A binder at this site must reconcile two kinds of chemistry: greasy helical side chains that favor burial, and neighboring charged groups that need polar partners if they lose their water. The target is a Tyr recombinase domain-containing protein from Paenibacillus, possibly a single domain of it, and the binder is a nanobody. All structures and binding effects described here are computed, not measured.

Target sequence: MSRITKDELVLFISDLEKYEDIALLLCTFLGITREELSTLTVNSVLKDDLFLYDRDKTRVFNYNDTSEHQLLRSLLARMNEEEIRNISRNMDERFVRLGELINMKNMTFDYIRASGKEAGTF

Starting nanobody: QVQLVESGGGSVQAGGSLRLSCAASGQTNRIHTMGWFRQAPGKEREGVAALKVLFGIAYYADSVKGRFTVSLDNAKNTVYLQMNSLKPEDTALYYCAAARYNRREYLPPGVYDYWGQGTQVTVSA

Co-folded model of the target and the binder:
């Protein structure tokens, strides 16, 4: 299965209605993990950084000047607490349904994350 | 609640240029798409241009492609319509509109939730 490119991902997410779906796909493509997604709150979202937790470990995701980082920065700044918490909710089911929109039967968290790695986003 | 106020309309000779502004206020962080519309006397309101705010992606009616450009100043919550090479048939009342949700169809007026009062553009031969 061919990997989705950055340009293909951006075009796809630009047509999605819900910010939490846009954020799920974009965060995953940028290398944010399932655990880090599950712990996001409005307090994770800083002006220039995203504060991530993976169990006992923390890291700071620094936005760089790439368009995909600036898009994520702008997107998260527009989202309320409920939307941010919903980014990870039922993600596997949502990946399946989002994949159906582009006739991709095997769109998964792992597929999108691997695509991001191949694109060099992390 | 979102309020939209257009400005920059006026009279110009054919071939000239005008820049319209639309200042947005209120809950502007929830706007997905900004649109420009126009209505000439006796005609239906038609979509001219649209901008998906988060993505910076712009769309244009065929009649204005290459002549009109839509842009956004996020710091001022203001969308602009730069109109170049104006023709008498561009004469109309121009409206700014905003949609809270993404719609695949962005030129039909029915997909927009908020509207400005309009600003007149008159292009003389």
């Amino acid at each position: 299965m061919s990997r989705i490119t950055k340009d293909e991902l951006v075009l796809f997410i630009s047509d999605l209605e819900k910010y939490e779906d846009i954020a799920l796909l974009l965060c995953t493509f940028l290398g944010i993990t399932r655990e880090e997604l599950s712990t996001l709150t409005v307090n994770s979202v800083l002006k220039d950084d995203l504060f991530l937790y993976d169990r006992d470990k923390t890291r700071v995701f620094n936005y760089n000047d790439t368009s995909e980082h600036q898009l994520l920065r702008s997107l998260l700044a527009r989202m309320n607490e409920e939307e941010i918490r919903n980014i990870s909710r039922n993600m596997d089911e949502r990946f399946v349904r989002l994949g159906e929109l582009i006739n991709m039967k095997n769109m998964t968290f792992d597929y999108i994350r691997a695509s991001g790695k191949e694109a060099g986003t992390f | 609640q979102v309020q939209l106020v257009e400005s920059g309309g006026g009279s110009v000779q054919a071939g000239g240029s005008l820049r319209l502004s639309c200042a947005a206020s209120g809950q502007t962080n929830r706007i997905h798409t900004m649109g420009w519309f126009r209505q000439a006397p006796g005609k239906e309101r038609e979509g001219v241009a649209a901008l998906k705010v988060l993505f910076g992606i712009a769309y244009y009616a065929d009649s204005v492609k290459g002549r009109f450009t839509v842009s956004l100043d996020n710091a001022k919550n203001t969308v602009y319509l730069q109109m170049n090479s104006l023709k008498p048939e561009d004469t109309a009342l121009y409206y700014c509109a905003a949609a809270r949700y993404n719609r695949r169809e962005y030129l039909p007026p029915g997909v927009y939730d908020y509207w400005g009062q309009g600003t007149q553009v008159t292009v003389s031969a």

Numbering is sequential along each chain and follows no antibody scheme. In the starting model, the binder's CDR2 lays L54 and F55 against the target's helices, while K52 forms a salt bridge with target D15 and a hydrogen bond to the S14 backbone. In CDR1, N29 makes a backbone hydrogen bond with target R78, and R30 pairs with E83. In CDR3, Y101 rests on target E17, and N102 on D15. Each step makes substitutions in the incumbent, the best binder so far, and they are carried forward only if the variant ranks higher.

The first step combines T28→S, L54→Y and F55→S, which would seem to leave predicted affinity far lower. Originally, T28 grazes target R78, L54 covers L71, S74 and L75, and F55 covers I13, S14, I22 and L71. The variant cannot be placed reliably. Lost hydrophobic burial is a plausible cause, though the substitutions cannot be separated.

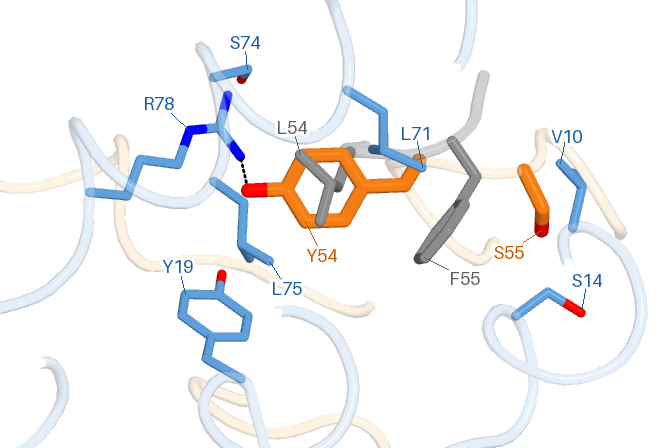
L54→Y and F55→S near target S14, L71, L75 and R78, with old side chains gray, new ones orange and target residues blue. In every panel, a dashed line is a polar contact in that particular model; the text goes by what most predictions agree on, which may be fewer bonds.

Relative to the incumbent, R30→F weakens the modelled association. Phenylalanine cannot reproduce the arginine's salt bridge to target E83, which suggests that the charge matters, although the variant's position remains uncertain.

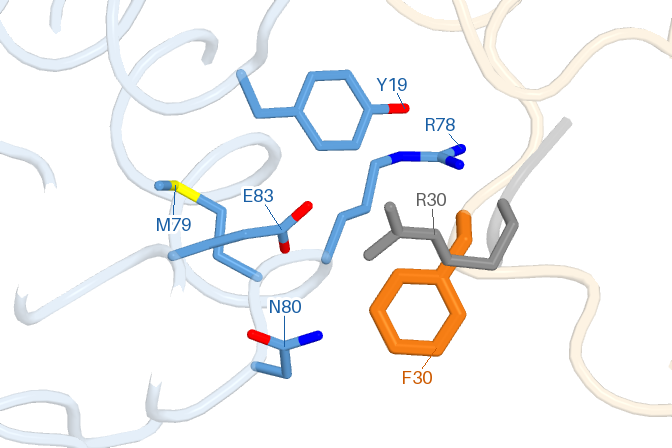
R30→F beside target Y19, R78 and E83.

The binder with L54→G, N102→D and R103→G is predicted to underperform the incumbent badly. No dependable pose emerges. Glycine removes the leucine's packing and R103's light touch on target E17, while aspartate puts a negative charge where N102 hydrogen-bonds to the backbone of the acidic D15. Any of these could contribute.

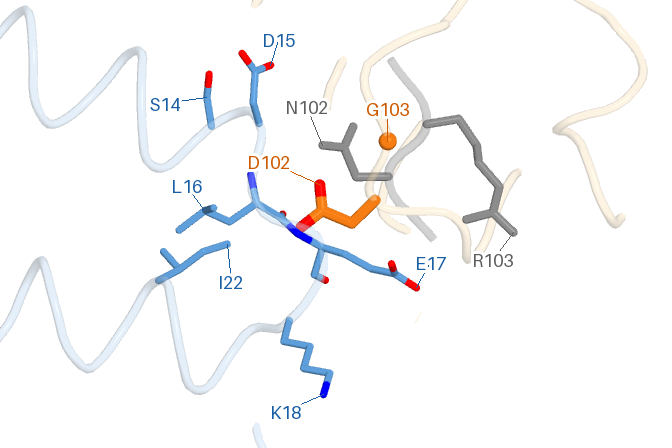
N102→D and R103→G, laid onto the earlier design's pose, near target D15, L16 and E17.

With H32→W and Y101→S, the computed interaction gains greatly in strength, and this variant becomes the incumbent. H32 only skims target S14, L16 and Y19, whereas W32 packs against Y19 and I22. S101 gives up the tyrosine's contact with E17, and binder L54 now also reaches R78. The larger indole probably extends the hydrophobic interface, but the gain belongs to the pair.

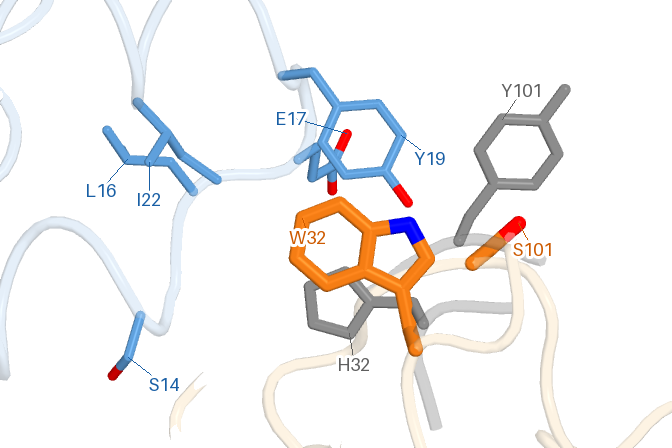
H32→W and Y101→S with target E17, Y19 and I22.

F55→L with I57→V is expected to leave the binder far less able to bind. Both substitutions keep a hydrophobic side chain but shrink it, and the model finds no settled arrangement. Since I57 merely brushes target S14, suspicion falls more on the loss of the ring against I13, S14, I22 and L71.

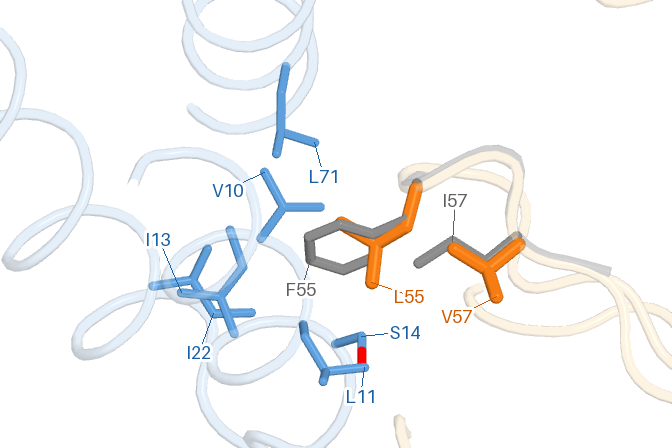
F55→L and I57→V near target I13, S14, I22 and L71.

It would seem that R30→K, L54→E and F55→Y together leave predicted affinity much lower. In the incumbent, R30 packs against target Y19, hydrogen-bonds to the R78 backbone and pairs with E83. Lysine keeps its charge but not its geometry, while the other substitutions bring a carboxylate and a hydroxyl to a largely nonpolar surface. With no trustworthy pose, these explanations remain inferences.

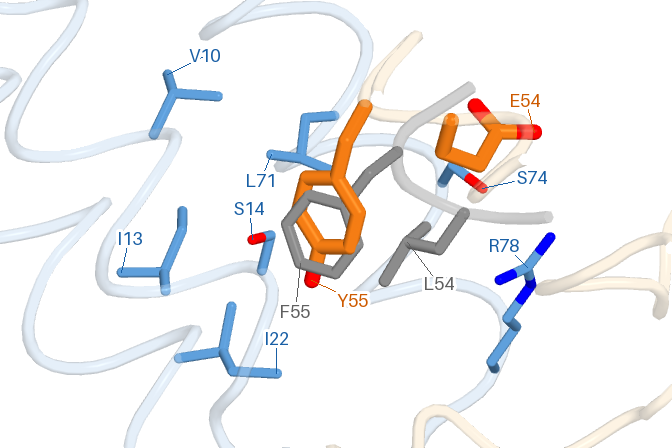
F55→Y and L54→E near target I13, I22, L71 and R78.

R30→Y with W32→F sharply weakens the computed association. F32 still meets target Y19 and I22, as the tryptophan does. Y30 packs against R78 but loses the arginine's Y19 contact, hydrogen bond and salt bridge. That loss agrees with the result for R30→F, though the smaller ring at position 32 may also cost something.

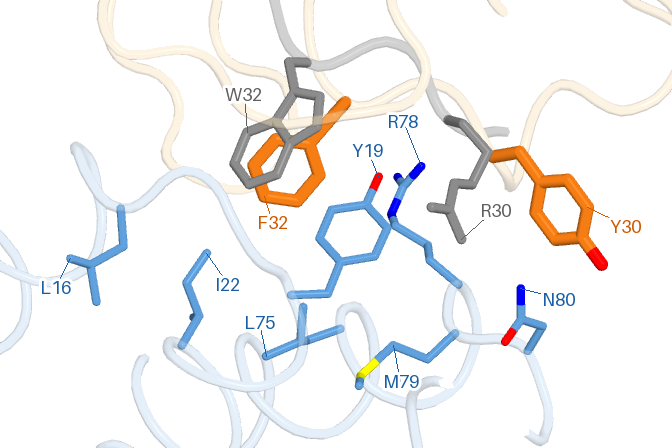
R30→Y and W32→F with target Y19, I22 and R78.

The binder carrying R30→Y and L54→Y is predicted to fall far short of the incumbent. Its placement is unresolved. It again lacks the charge that pairs with target E83, and it sets a rigid, bulky ring where leucine fits against L71, S74, L75 and R78.

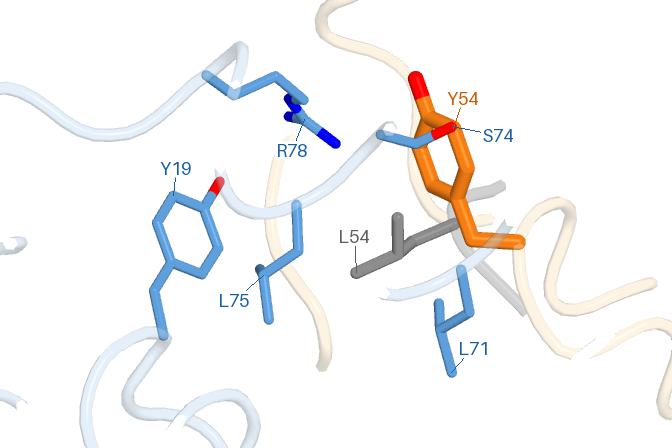
L54→Y beside target L71, S74, L75 and R78.

With K52→T, F55→T and I57→K, the modelled interaction loses a great deal of strength. Threonine cannot replace K52's salt bridge with target D15 and is probably too short to reach the S14 backbone. The F55 ring is also gone, and a charge replaces the peripheral I57. No credible pose shows which matters most.

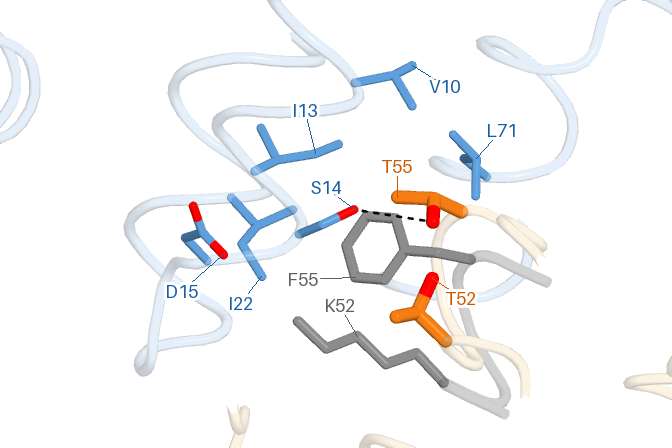
F55→T and K52→T near target S14, D15, I22 and L71.

F55→W alone is expected to leave the binder much less able to engage the target. The variant has no well-defined pose despite remaining aromatic. The space bounded by target I13, S14, I22 and L71 may suit a phenyl ring too closely to admit an indole.

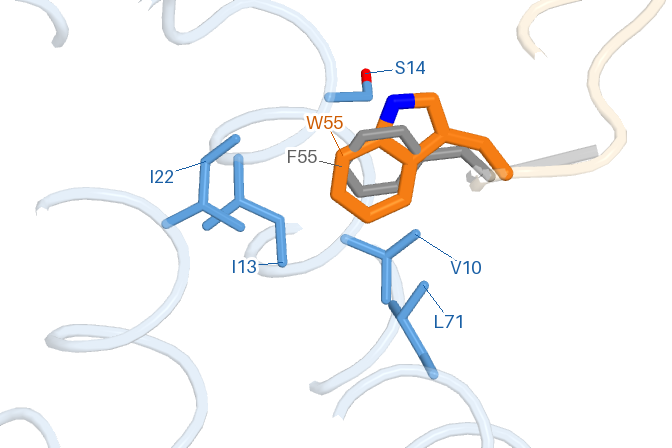
F55→W among target I13, S14, I22 and L71.

L54→M would seem to leave computed affinity lower. Methionine touches the same target residues, L71, S74, L75 and R78, and binder N102 gains packing against L16, so the contacts do not explain the decline. A flexible, unbranched chain may fit less snugly or cost more to immobilize.

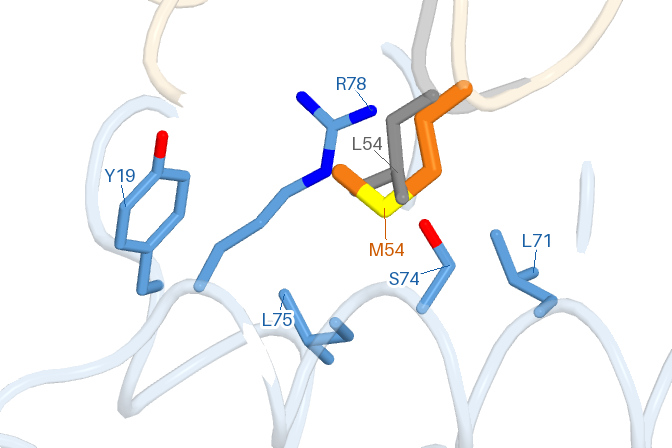
L54→M against target L71, S74, L75 and R78.

Relative to the incumbent, T28→V, T33→I and P108→S strengthen the predicted association, and all three are retained. None of these positions contacts the target steadily before or after, but binder R104 gains a salt bridge to target D15. An indirect change in loop conformation is plausible, though it cannot be assigned to any one substitution.

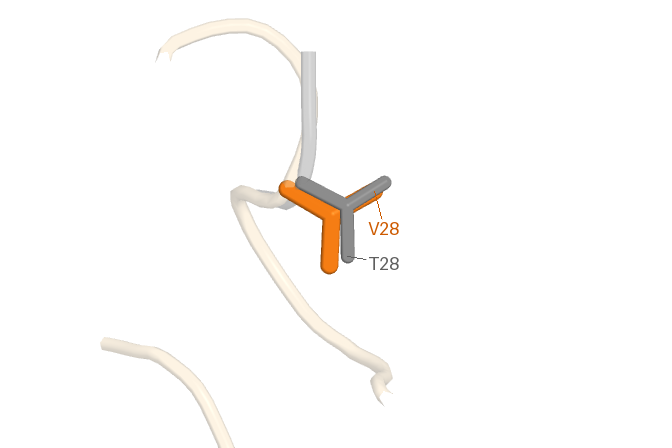
T28→V, with no target residue close enough to be drawn.

The binder with I31→V, F55→Y and N102→G is predicted to underperform by a wide margin. In the incumbent, I31 makes a backbone hydrogen bond with target R78, and N102 bonds to the backbone of S14 and L16. Valine could in principle keep its bond, but glycine has no side-chain amide, and tyrosine adds a hydroxyl among nonpolar neighbors. The new contacts cannot be established.

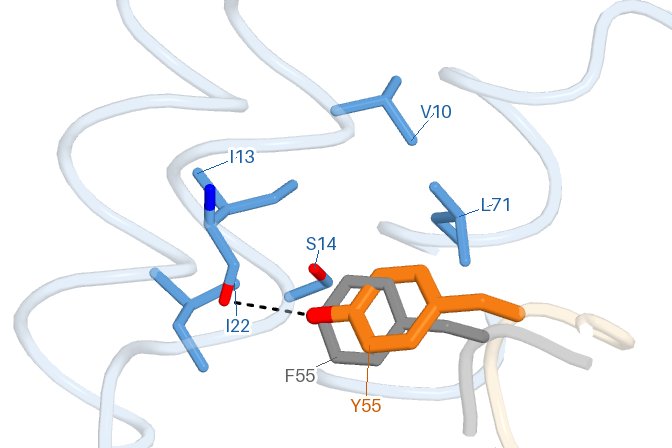
F55→Y near target V10, I13, I22 and L71.

With F55→L alone, the modelled interaction loses much of its strength. No convincing pose is found, and this time I57 is unchanged. Hydrophobicity alone thus appears insufficient at position 55, perhaps because leucine lacks the flat face that phenylalanine spreads across target I13, S14, I22 and L71.

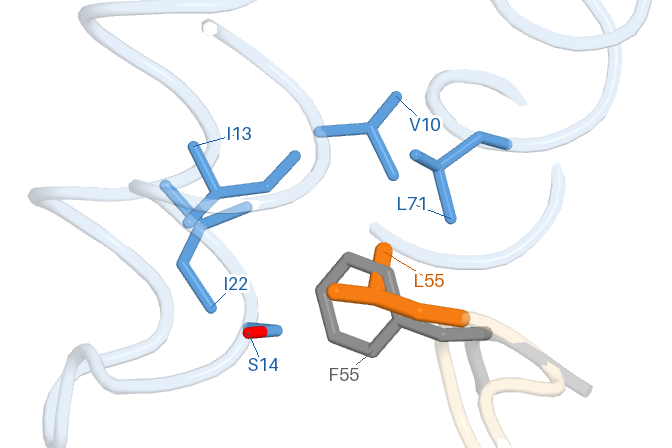
F55→L among target I13, S14, I22 and L71.

A99→K is expected to leave the binder better able to bind, and it joins the incumbent. Neither residue makes steady contact with the target. Elsewhere, binder N29 gains backbone hydrogen bonds with target Y19 and R78, and R103 gains a salt bridge to E17, while L54 loses its packing against R78. The lysine may adjust the loops, or add favorable charge toward an acidic region.

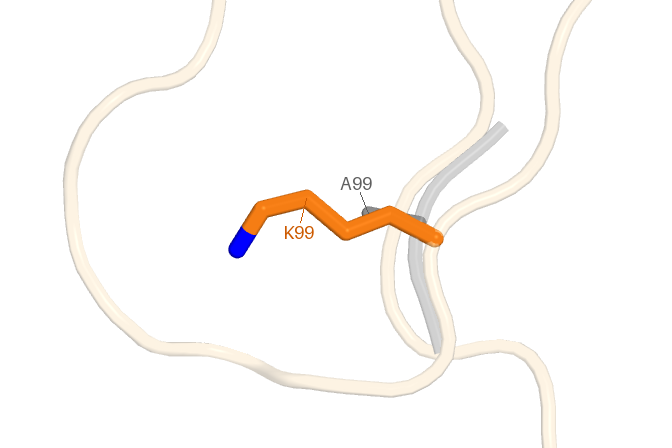
A99→K, with no target residue near enough to be shown.

It would seem that L54→F with Y106→N leaves predicted affinity far lower. F54 meets target Y19 and R78 instead of L71, S74 and L75, and N106 loses the tyrosine's faint contact with D15. Binder N102 gains packing against E17, but N29 and I31 both lose their backbone hydrogen bonds with R78. The ring may be intruding on the surface used by CDR1, although its effect is not isolated.

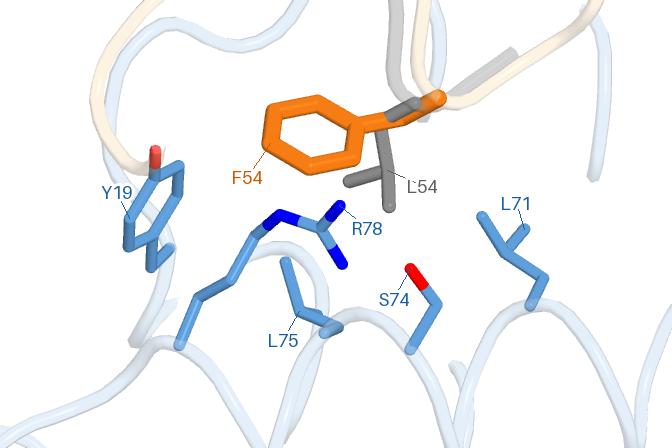
L54→F with target Y19, L71, L75 and R78.

Relative to the incumbent, F55→R greatly weakens the computed association. The model cannot position the variant with any assurance. Among target I13, S14, I22 and L71, a guanidinium group would probably shed water without finding a compensating charge.

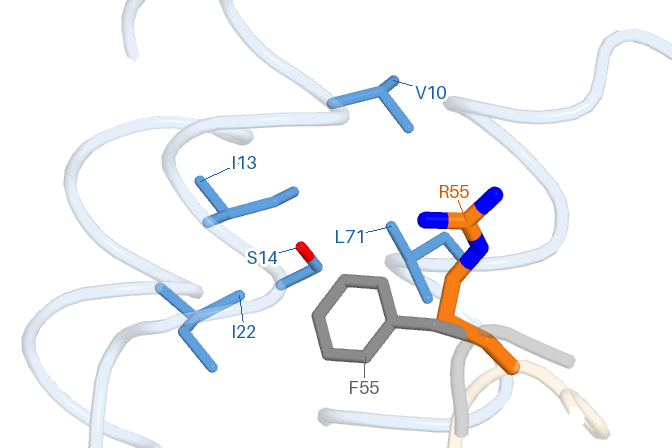
F55→R near target I13, S14, I22 and L71.

The best design overall carries T28→V, H32→W, T33→I, A99→K, Y101→S and P108→S. It is predicted to bind far better than the starting nanobody, and its interface is modelled with confidence.

Final nanobody: QVQLVESGGGSVQAGGSLRLSCAASGQVNRIWIMGWFRQAPGKEREGVAALKVLFGIAYYADSVKGRFTVSLDNAKNTVYLQMNSLKPEDTALYYCAAKRSNRREYLSPGVYDYWGQGTQVTVSA

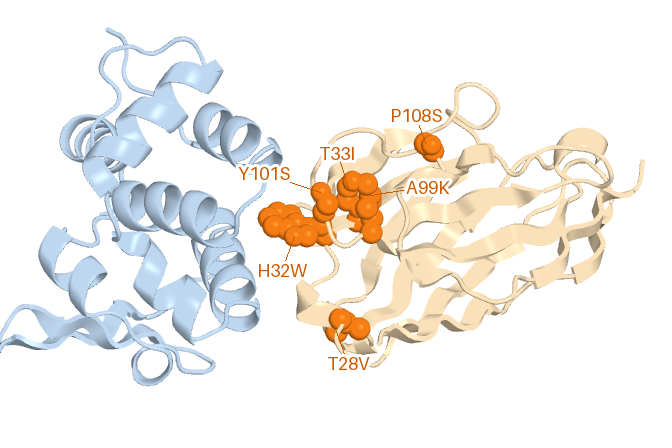
The whole final complex, with the target pale blue, the binder pale orange and the side chains that differ from the start as orange spheres.

For this target, the predictions favor a closely fitted hydrophobic center: phenylalanine at binder position 55 against target I13, S14, I22 and L71, and leucine at 54 against L71, S74 and L75. Tryptophan at 32, though introduced together with S101, extends the packing across target E17, K18, Y19 and I22.

Around this center, the models favor positive side chains facing the target's acids, with binder R30 at E83, K52 at D15 and R103 at E17. Of these, only R30 is tested alone. Backbone hydrogen bonds from N29 and I31 to target R78, and N102's bonds to the backbone of S14 and L16, complete the polar rim, and lysine at 99 appears to help without direct contact. The predictions argue against changing the size, shape or polarity of positions 54 and 55, even conservatively, and against trading the charge of R30 for an aromatic ring.